# Reading a nanobody interface on SpaS, one variant at a time

A tyrosine on a loop of the target lies against three side chains of the starting nanobody (VHH). That target is a SpaS (surface presentation of antigens) domain protein from Enterobacteriaceae. Nobody measured binding here: every structure and outcome comes from a predictive model.

Target sequence: MHIEILSEQTKSDIRNSKLVVMNPTHIAIGIYFNPEIAPAPFISLIETNQCALAVRKYANEVGIPTVRDVKLARKLYKTHTKYSFVDFEHLDEVLRLIVWLEQVENTH

Starting nanobody: QVQLQESGGGLVQPGGSLRLSCAASGLTYSYPVMGWFRQAPGKEREFVAMIFWFGDFTDYADSVKGRFTISRDNGKNTVYLQMDSLKPEDTAVYYCAALRPFSSNHRRPENYDSWGQGTQVTVSS

Co-folded model of the target and the binder:
């Protein structure tokens, strides 16, 4: 897909993300997480359809992990706004995904 | 707990500019999201702008987009709101505020734990 449809702000948001949660052709949810700075994971981007596809392509090019989780992507899309924290209801699910990702990255 | 103090308000003519400052102290590490809100007489507080540490995340109300710029000084606990092309409808008390962790919507004032005392901005010919 064409990454040139992404704004420079969205590209920056992707580069700042810990991971992107995907419902592959419909939703991209960026997750920022730095426990030294913020007490909770933070929604760095929300994109849909063609923009979501472009997010996946750009994330891959700049080395930001993408994770397919259709149910989580849908839940976050329905209940969160861009540039807001992950709430208590979804915190454990998001943190487990981050921990899993860090373990995978550390074992190679 | 974070303590917030606004400054920089005043009287300006339409088309003028002001820069507001919000100094934060206390447990600032727990509050990486800061916002500016405003309240005109007889109206509810309304969202103006938001900034997050690191990652350069910012958001603006449609009514101020392109005219206002929120920023943060590196190495200081101070947030700025640069207000350009001011209009009479921008007249309000401006408040800075810190977003409660785990809040899923930064545009809602009820999601903010700490508020400054406010600084008056008046745009009048």

Numbering runs sequentially along each chain, without an antibody scheme. Replacements are always in the binder, and the parent is the best design so far.

## F57H

Binder F57, in CDR2, packs against target D13, N16, Y32, F42, S44 and Y83. Does histidine tighten or loosen the modelled complex?

Prediction: It loosens it greatly, leaving no reliable pose. A smaller, more polar ring probably fills this partly aromatic pocket poorly.

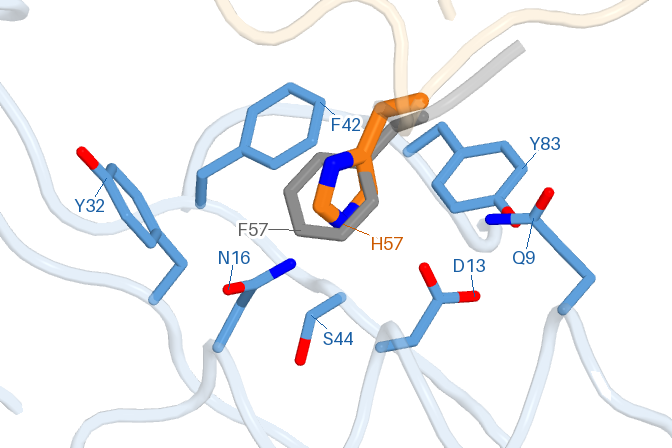
F57H beside target Y32, F42 and Y83, with the old side chain gray, the new one orange and target residues blue. These views use one predicted model apiece and draw its polar contacts as dashes; the discussion ignores those that don't recur across predictions.

## S30G + T58Y

Binder S30 (CDR1) grazes target P39, and T58 (CDR2) grazes target Y83. Would ordering this variant give a better predicted binder?

Prediction: Yes, and it becomes the parent. G30 forms a backbone hydrogen bond with target I37, while Y58 rests on target Q9. Glycine may let CDR1 settle closer, though either replacement could be responsible.

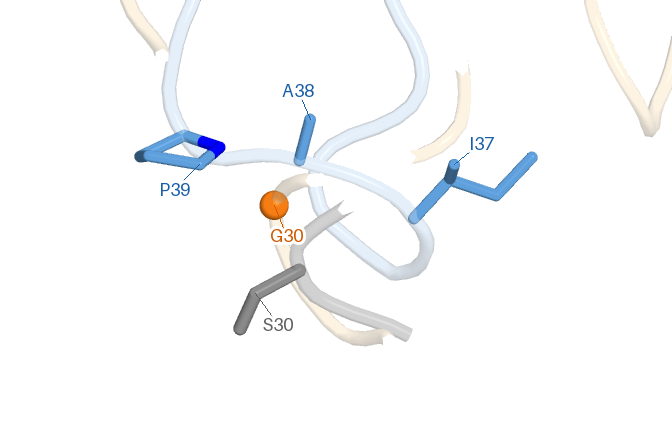
S30G beside target I37, A38 and P39.

## F102N + S104H

In CDR3, F102 lies against target P39, A40, D87 and L91. Binder S104 touches target H80 and hydrogen-bonds to T79 and T81. Does this pair strengthen the modelled hold?

Prediction: No, binding gets much weaker, with no dependable pose. Asparagine gives up a broad nonpolar face, and histidine may crowd a snug turn.

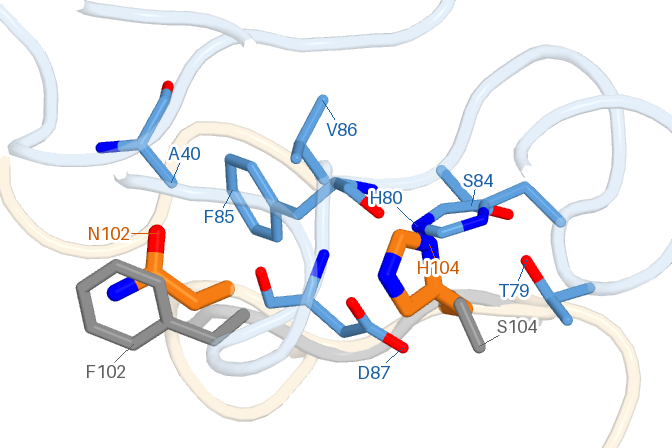
F102N + S104H laid onto the parent's pose, near target A40, T79, H80 and D87.

## V33I + S104L

Binder V33, in CDR1, touches target F42 and F85, while S104 bonds to the target's T79 and T81. Assume both grow larger. Is binding predicted to drop?

Prediction: Yes, steeply, and the model cannot place the binder confidently. Leucine lacks serine's hydroxyl, and added bulk could obstruct either position.

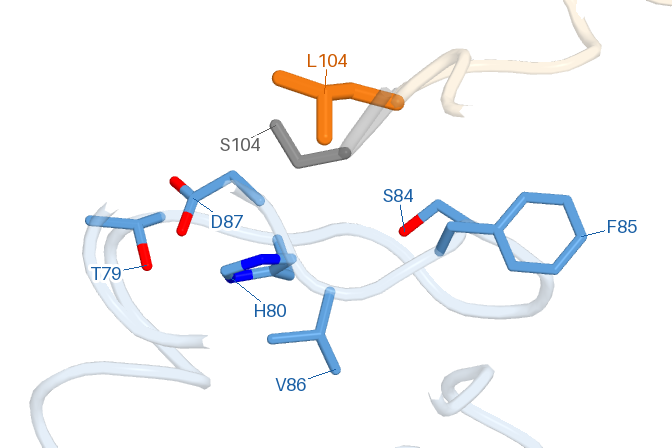
S104L near target T79, H80 and S84.

## R100I + P101V

Both of these CDR3 residues only brush target F85. You need a predicted binder at least as good as the parent. Does this variant clear that bar?

Prediction: No, it falls far short. V101 gains packing on target P39 and F85, but binder G30 loses its bond to target I37. The original pair may help shape the loop.

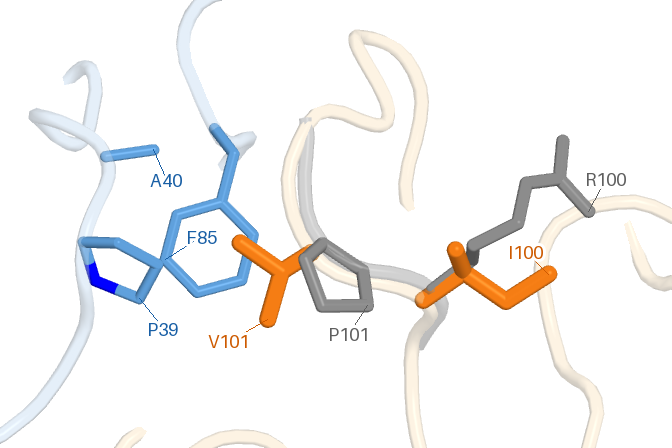
R100I + P101V near target P39, A40 and F85.

## H106T

Binder H106, in CDR3, packs against target Y83 and hydrogen-bonds to S84 and the backbone of K82 and Y83. Does threonine tighten or loosen the modelled complex?

Prediction: It loosens it sharply. T106 touches target S84 and makes a backbone bond to T81, but seems too short to reproduce histidine's network.

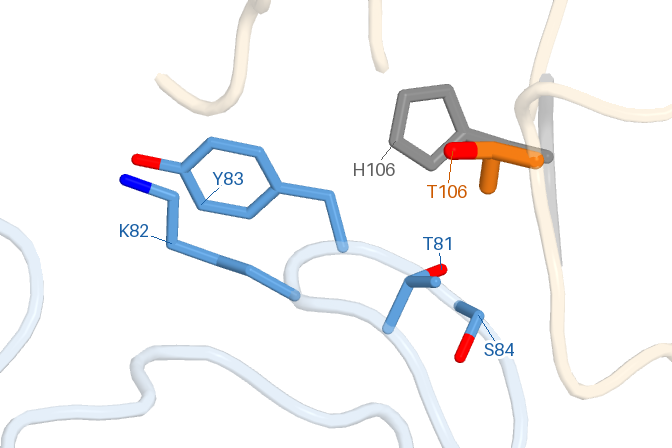
H106T beside target T81, K82, Y83 and S84.

## Y29W + L99M

Binder Y29 (CDR1) lies along target E36 through P39 and hydrogen-bonds to the P35 backbone. Binder L99 (CDR3) touches target F85. Would this order bring a better predicted binder?

Prediction: No, a far worse one. W29 keeps the packing but loses the bond, M99 leaves target F85, and other CDR3 contacts slip. Either loss could matter.

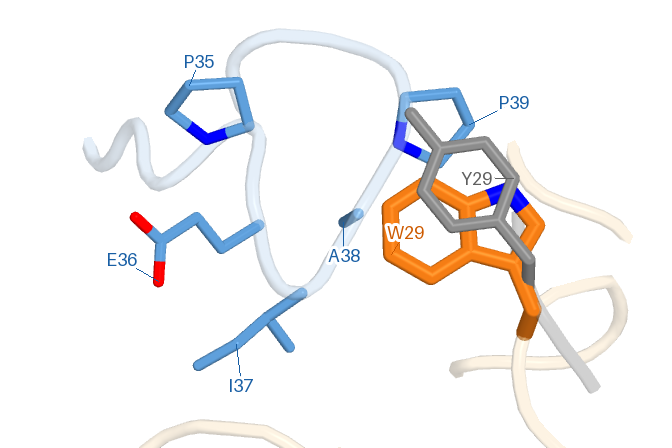
Y29W along target P35 through P39.

## F52M + F102P

Binder F52, in CDR2, meets target Y32 and F42, while F102 covers target P39, A40, D87 and L91. Does replacing both strengthen predicted binding?

Prediction: No, it weakens greatly, and no trustworthy pose emerges. Two aromatic faces disappear together, and proline may also distort CDR3.

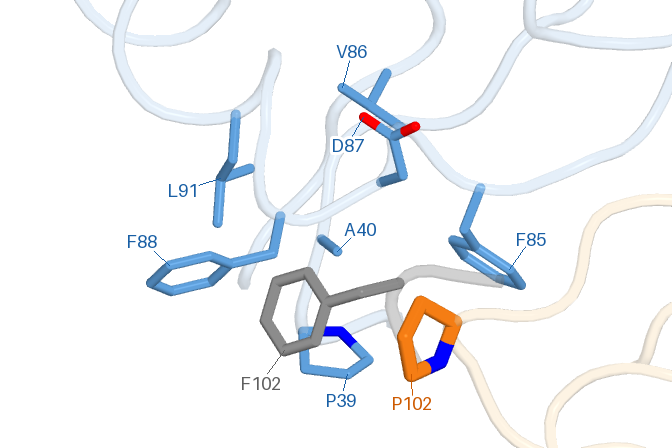
F102P near target P39, A40, D87 and L91.

## F54Y + Y58F

In CDR2, F54 touches target I37 and Y58 touches target Q9. Suppose the first gains a hydroxyl and the second loses one. Is binding predicted to drop?

Prediction: No, it stays about level, and the parent is retained. Y54 still meets target I37, while F58 only skims target Q9 and Y83. Neither hydroxyl appears decisive.

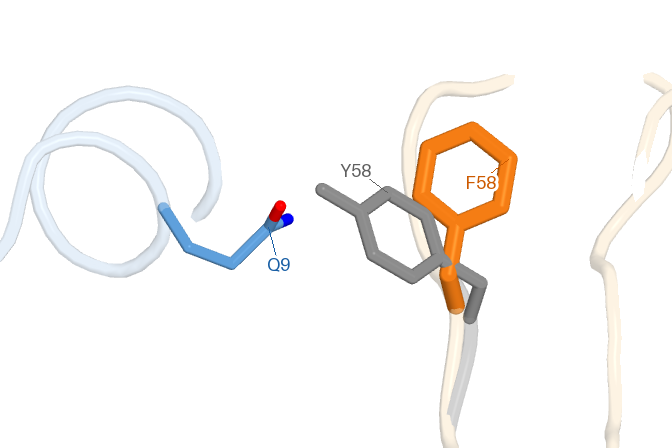
Y58F beside target Q9.

## G30R

Binder G30 pairs backbone to backbone with target I37. Does an arginine variant at least match the parent in the model?

Prediction: No, it misses by a wide margin. The bond disappears, and neighbouring Y29 loses target P35, E36 and I37. A long side chain probably prevents CDR1 from approaching closely.

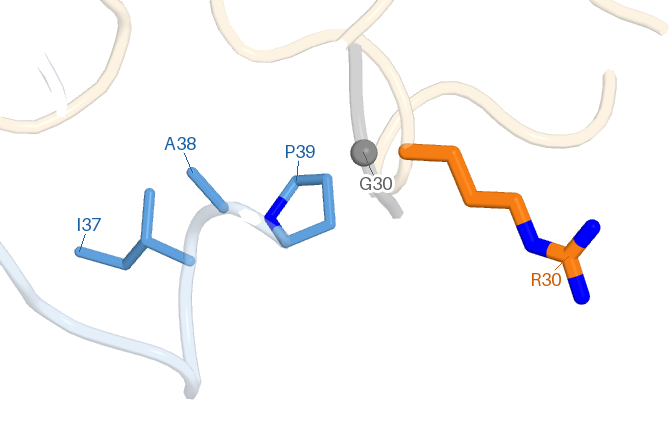
G30R beside target I37, A38 and P39.

## M50Y + P101R

Binder M50, in CDR2, rests on target Y83, and P101 brushes target F85. Does this pair tighten or loosen the modelled complex?

Prediction: It loosens it severely, with no convincing pose. Tyrosine might crowd target Y83, or losing proline might unsettle CDR3.

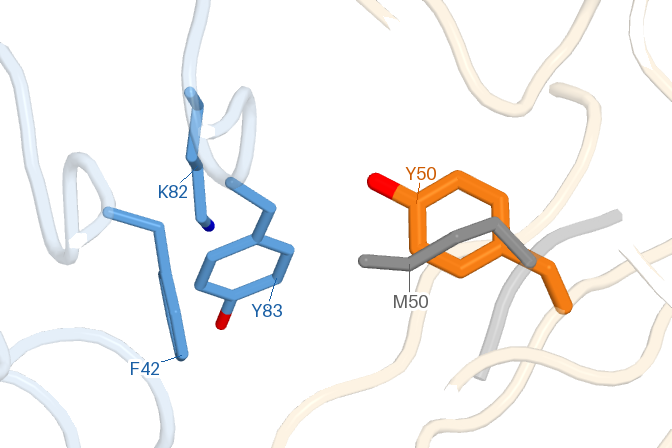
M50Y near target F42, K82 and Y83.

## G30R + Y58T

Binder G30 bonds to target I37, and Y58, originally threonine, leans on target Q9. Would ordering this combination improve on the parent's predicted binding?

Prediction: No, it is much worse and lacks a reliable pose. G30R is damaging alone, so this says little about position 58.

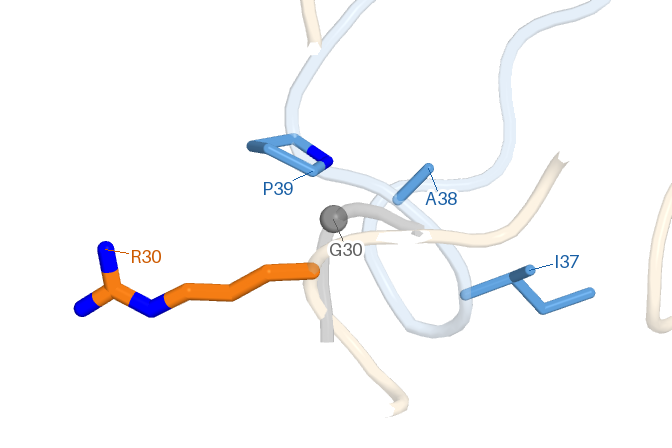
G30R near target I37, A38 and P39.

## M34L + G55L

Neither M34 (CDR1) nor G55 (CDR2) keeps steady contact with the target. Do two leucines strengthen the modelled hold?

Prediction: Yes, binding strengthens, and this variant becomes the parent. L55 reaches target N16 and Y32, while L34 stays out of contact. The added packing plausibly outweighs lost contacts with target F85 and Y83, though an indirect effect of L34 remains possible.

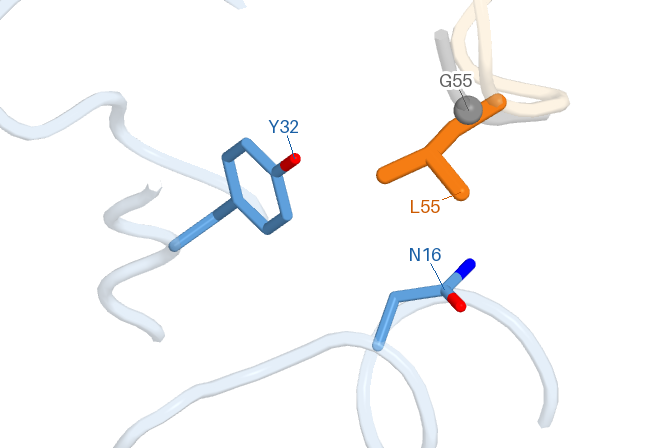
G55L beside target N16 and Y32.

## G30R + F57R

Binder G30 holds the target's I37 backbone, and F57 occupies the pocket around target Y32, F42 and Y83. Assume both become arginine. Is binding predicted to drop?

Prediction: Yes, heavily. R57 makes a salt bridge with target D13 and a hydrogen bond to S12, but leaves Y32 and F42. R30 loses the backbone bond and could explain the drop by itself, so an attractive charge pair is no guarantee.

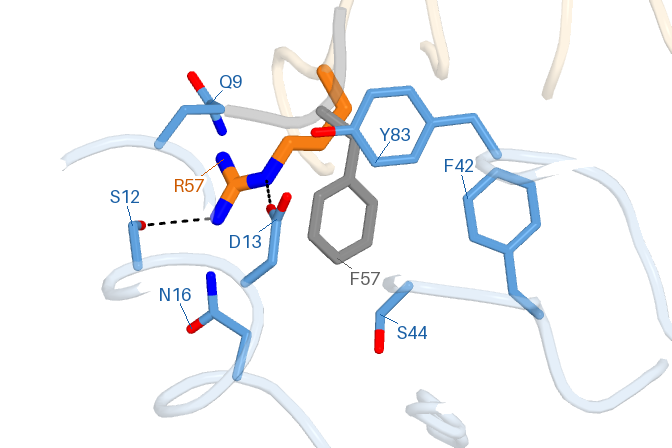
F57R among target S12, D13, F42 and Y83.

## Y58L + F102G

Binder Y58 now packs against and hydrogen-bonds to target Q9. Binder F102 covers target P39, A40, D87, F88 and L91. Is this variant predicted to be at least as good as the parent?

Prediction: No, it falls far below, without a credible pose. Stripping the ring from position 102 is the likelier cause, although Y58L may contribute.

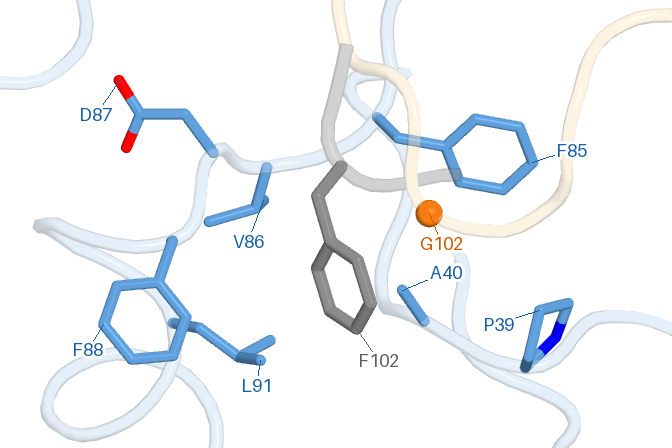
F102G near target P39, A40, F88 and L91.

## F57W

Binder F57 still touches target D13, N16, Y32, F42, S44 and Y83. Does tryptophan tighten or loosen the modelled complex?

Prediction: It tightens it, and the replacement is kept. W57 lets go of target N16 but retains Y32, F42, S44 and Y83 and hydrogen-bonds to D13. Indole seems to offer a polar bond along with the broad surface that histidine lacks.

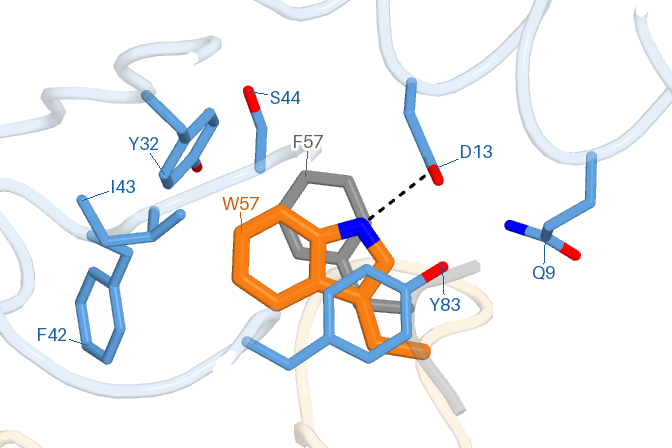
F57W among target D13, Y32, F42, S44 and Y83.

## What this target wants

The best design carries S30G + M34L + G55L + F57W + T58Y. It is predicted to bind far better than the start, with a confidently modelled interface.

Final nanobody: QVQLQESGGGLVQPGGSLRLSCAASGLTYGYPVLGWFRQAPGKEREFVAMIFWFLDWYDYADSVKGRFTISRDNGKNTVYLQMDSLKPEDTAVYYCAALRPFSSNHRRPENYDSWGQGTQVTVSS

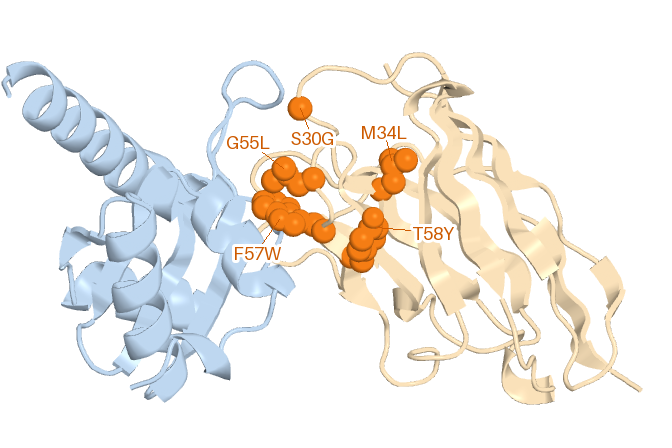
The final complex, with the target pale blue, the binder pale orange and side chains that differ from the start as orange spheres.

In CDR2, the predictions favor a large aromatic at 57, ideally tryptophan, against target Y32, F42 and Y83 and within reach of D13. Leucine at 55 appears to extend that packing. Positions 54 and 58 seem to accept phenylalanine or tyrosine.

In CDR1, they favor glycine at 30, bonded to target I37, beside Y29. In CDR3, they favor H106 for hydrogen bonds to the target's K82–S84 loop, a small polar S104 and an aromatic F102. Support for Y29, F102 and S104, and for keeping V33, M50, F52, L99, R100 and P101, comes only from paired replacements.

The clearest things to avoid are arginine at 30, histidine at 57 and threonine at 106, each of which sharply weakens predicted binding on its own.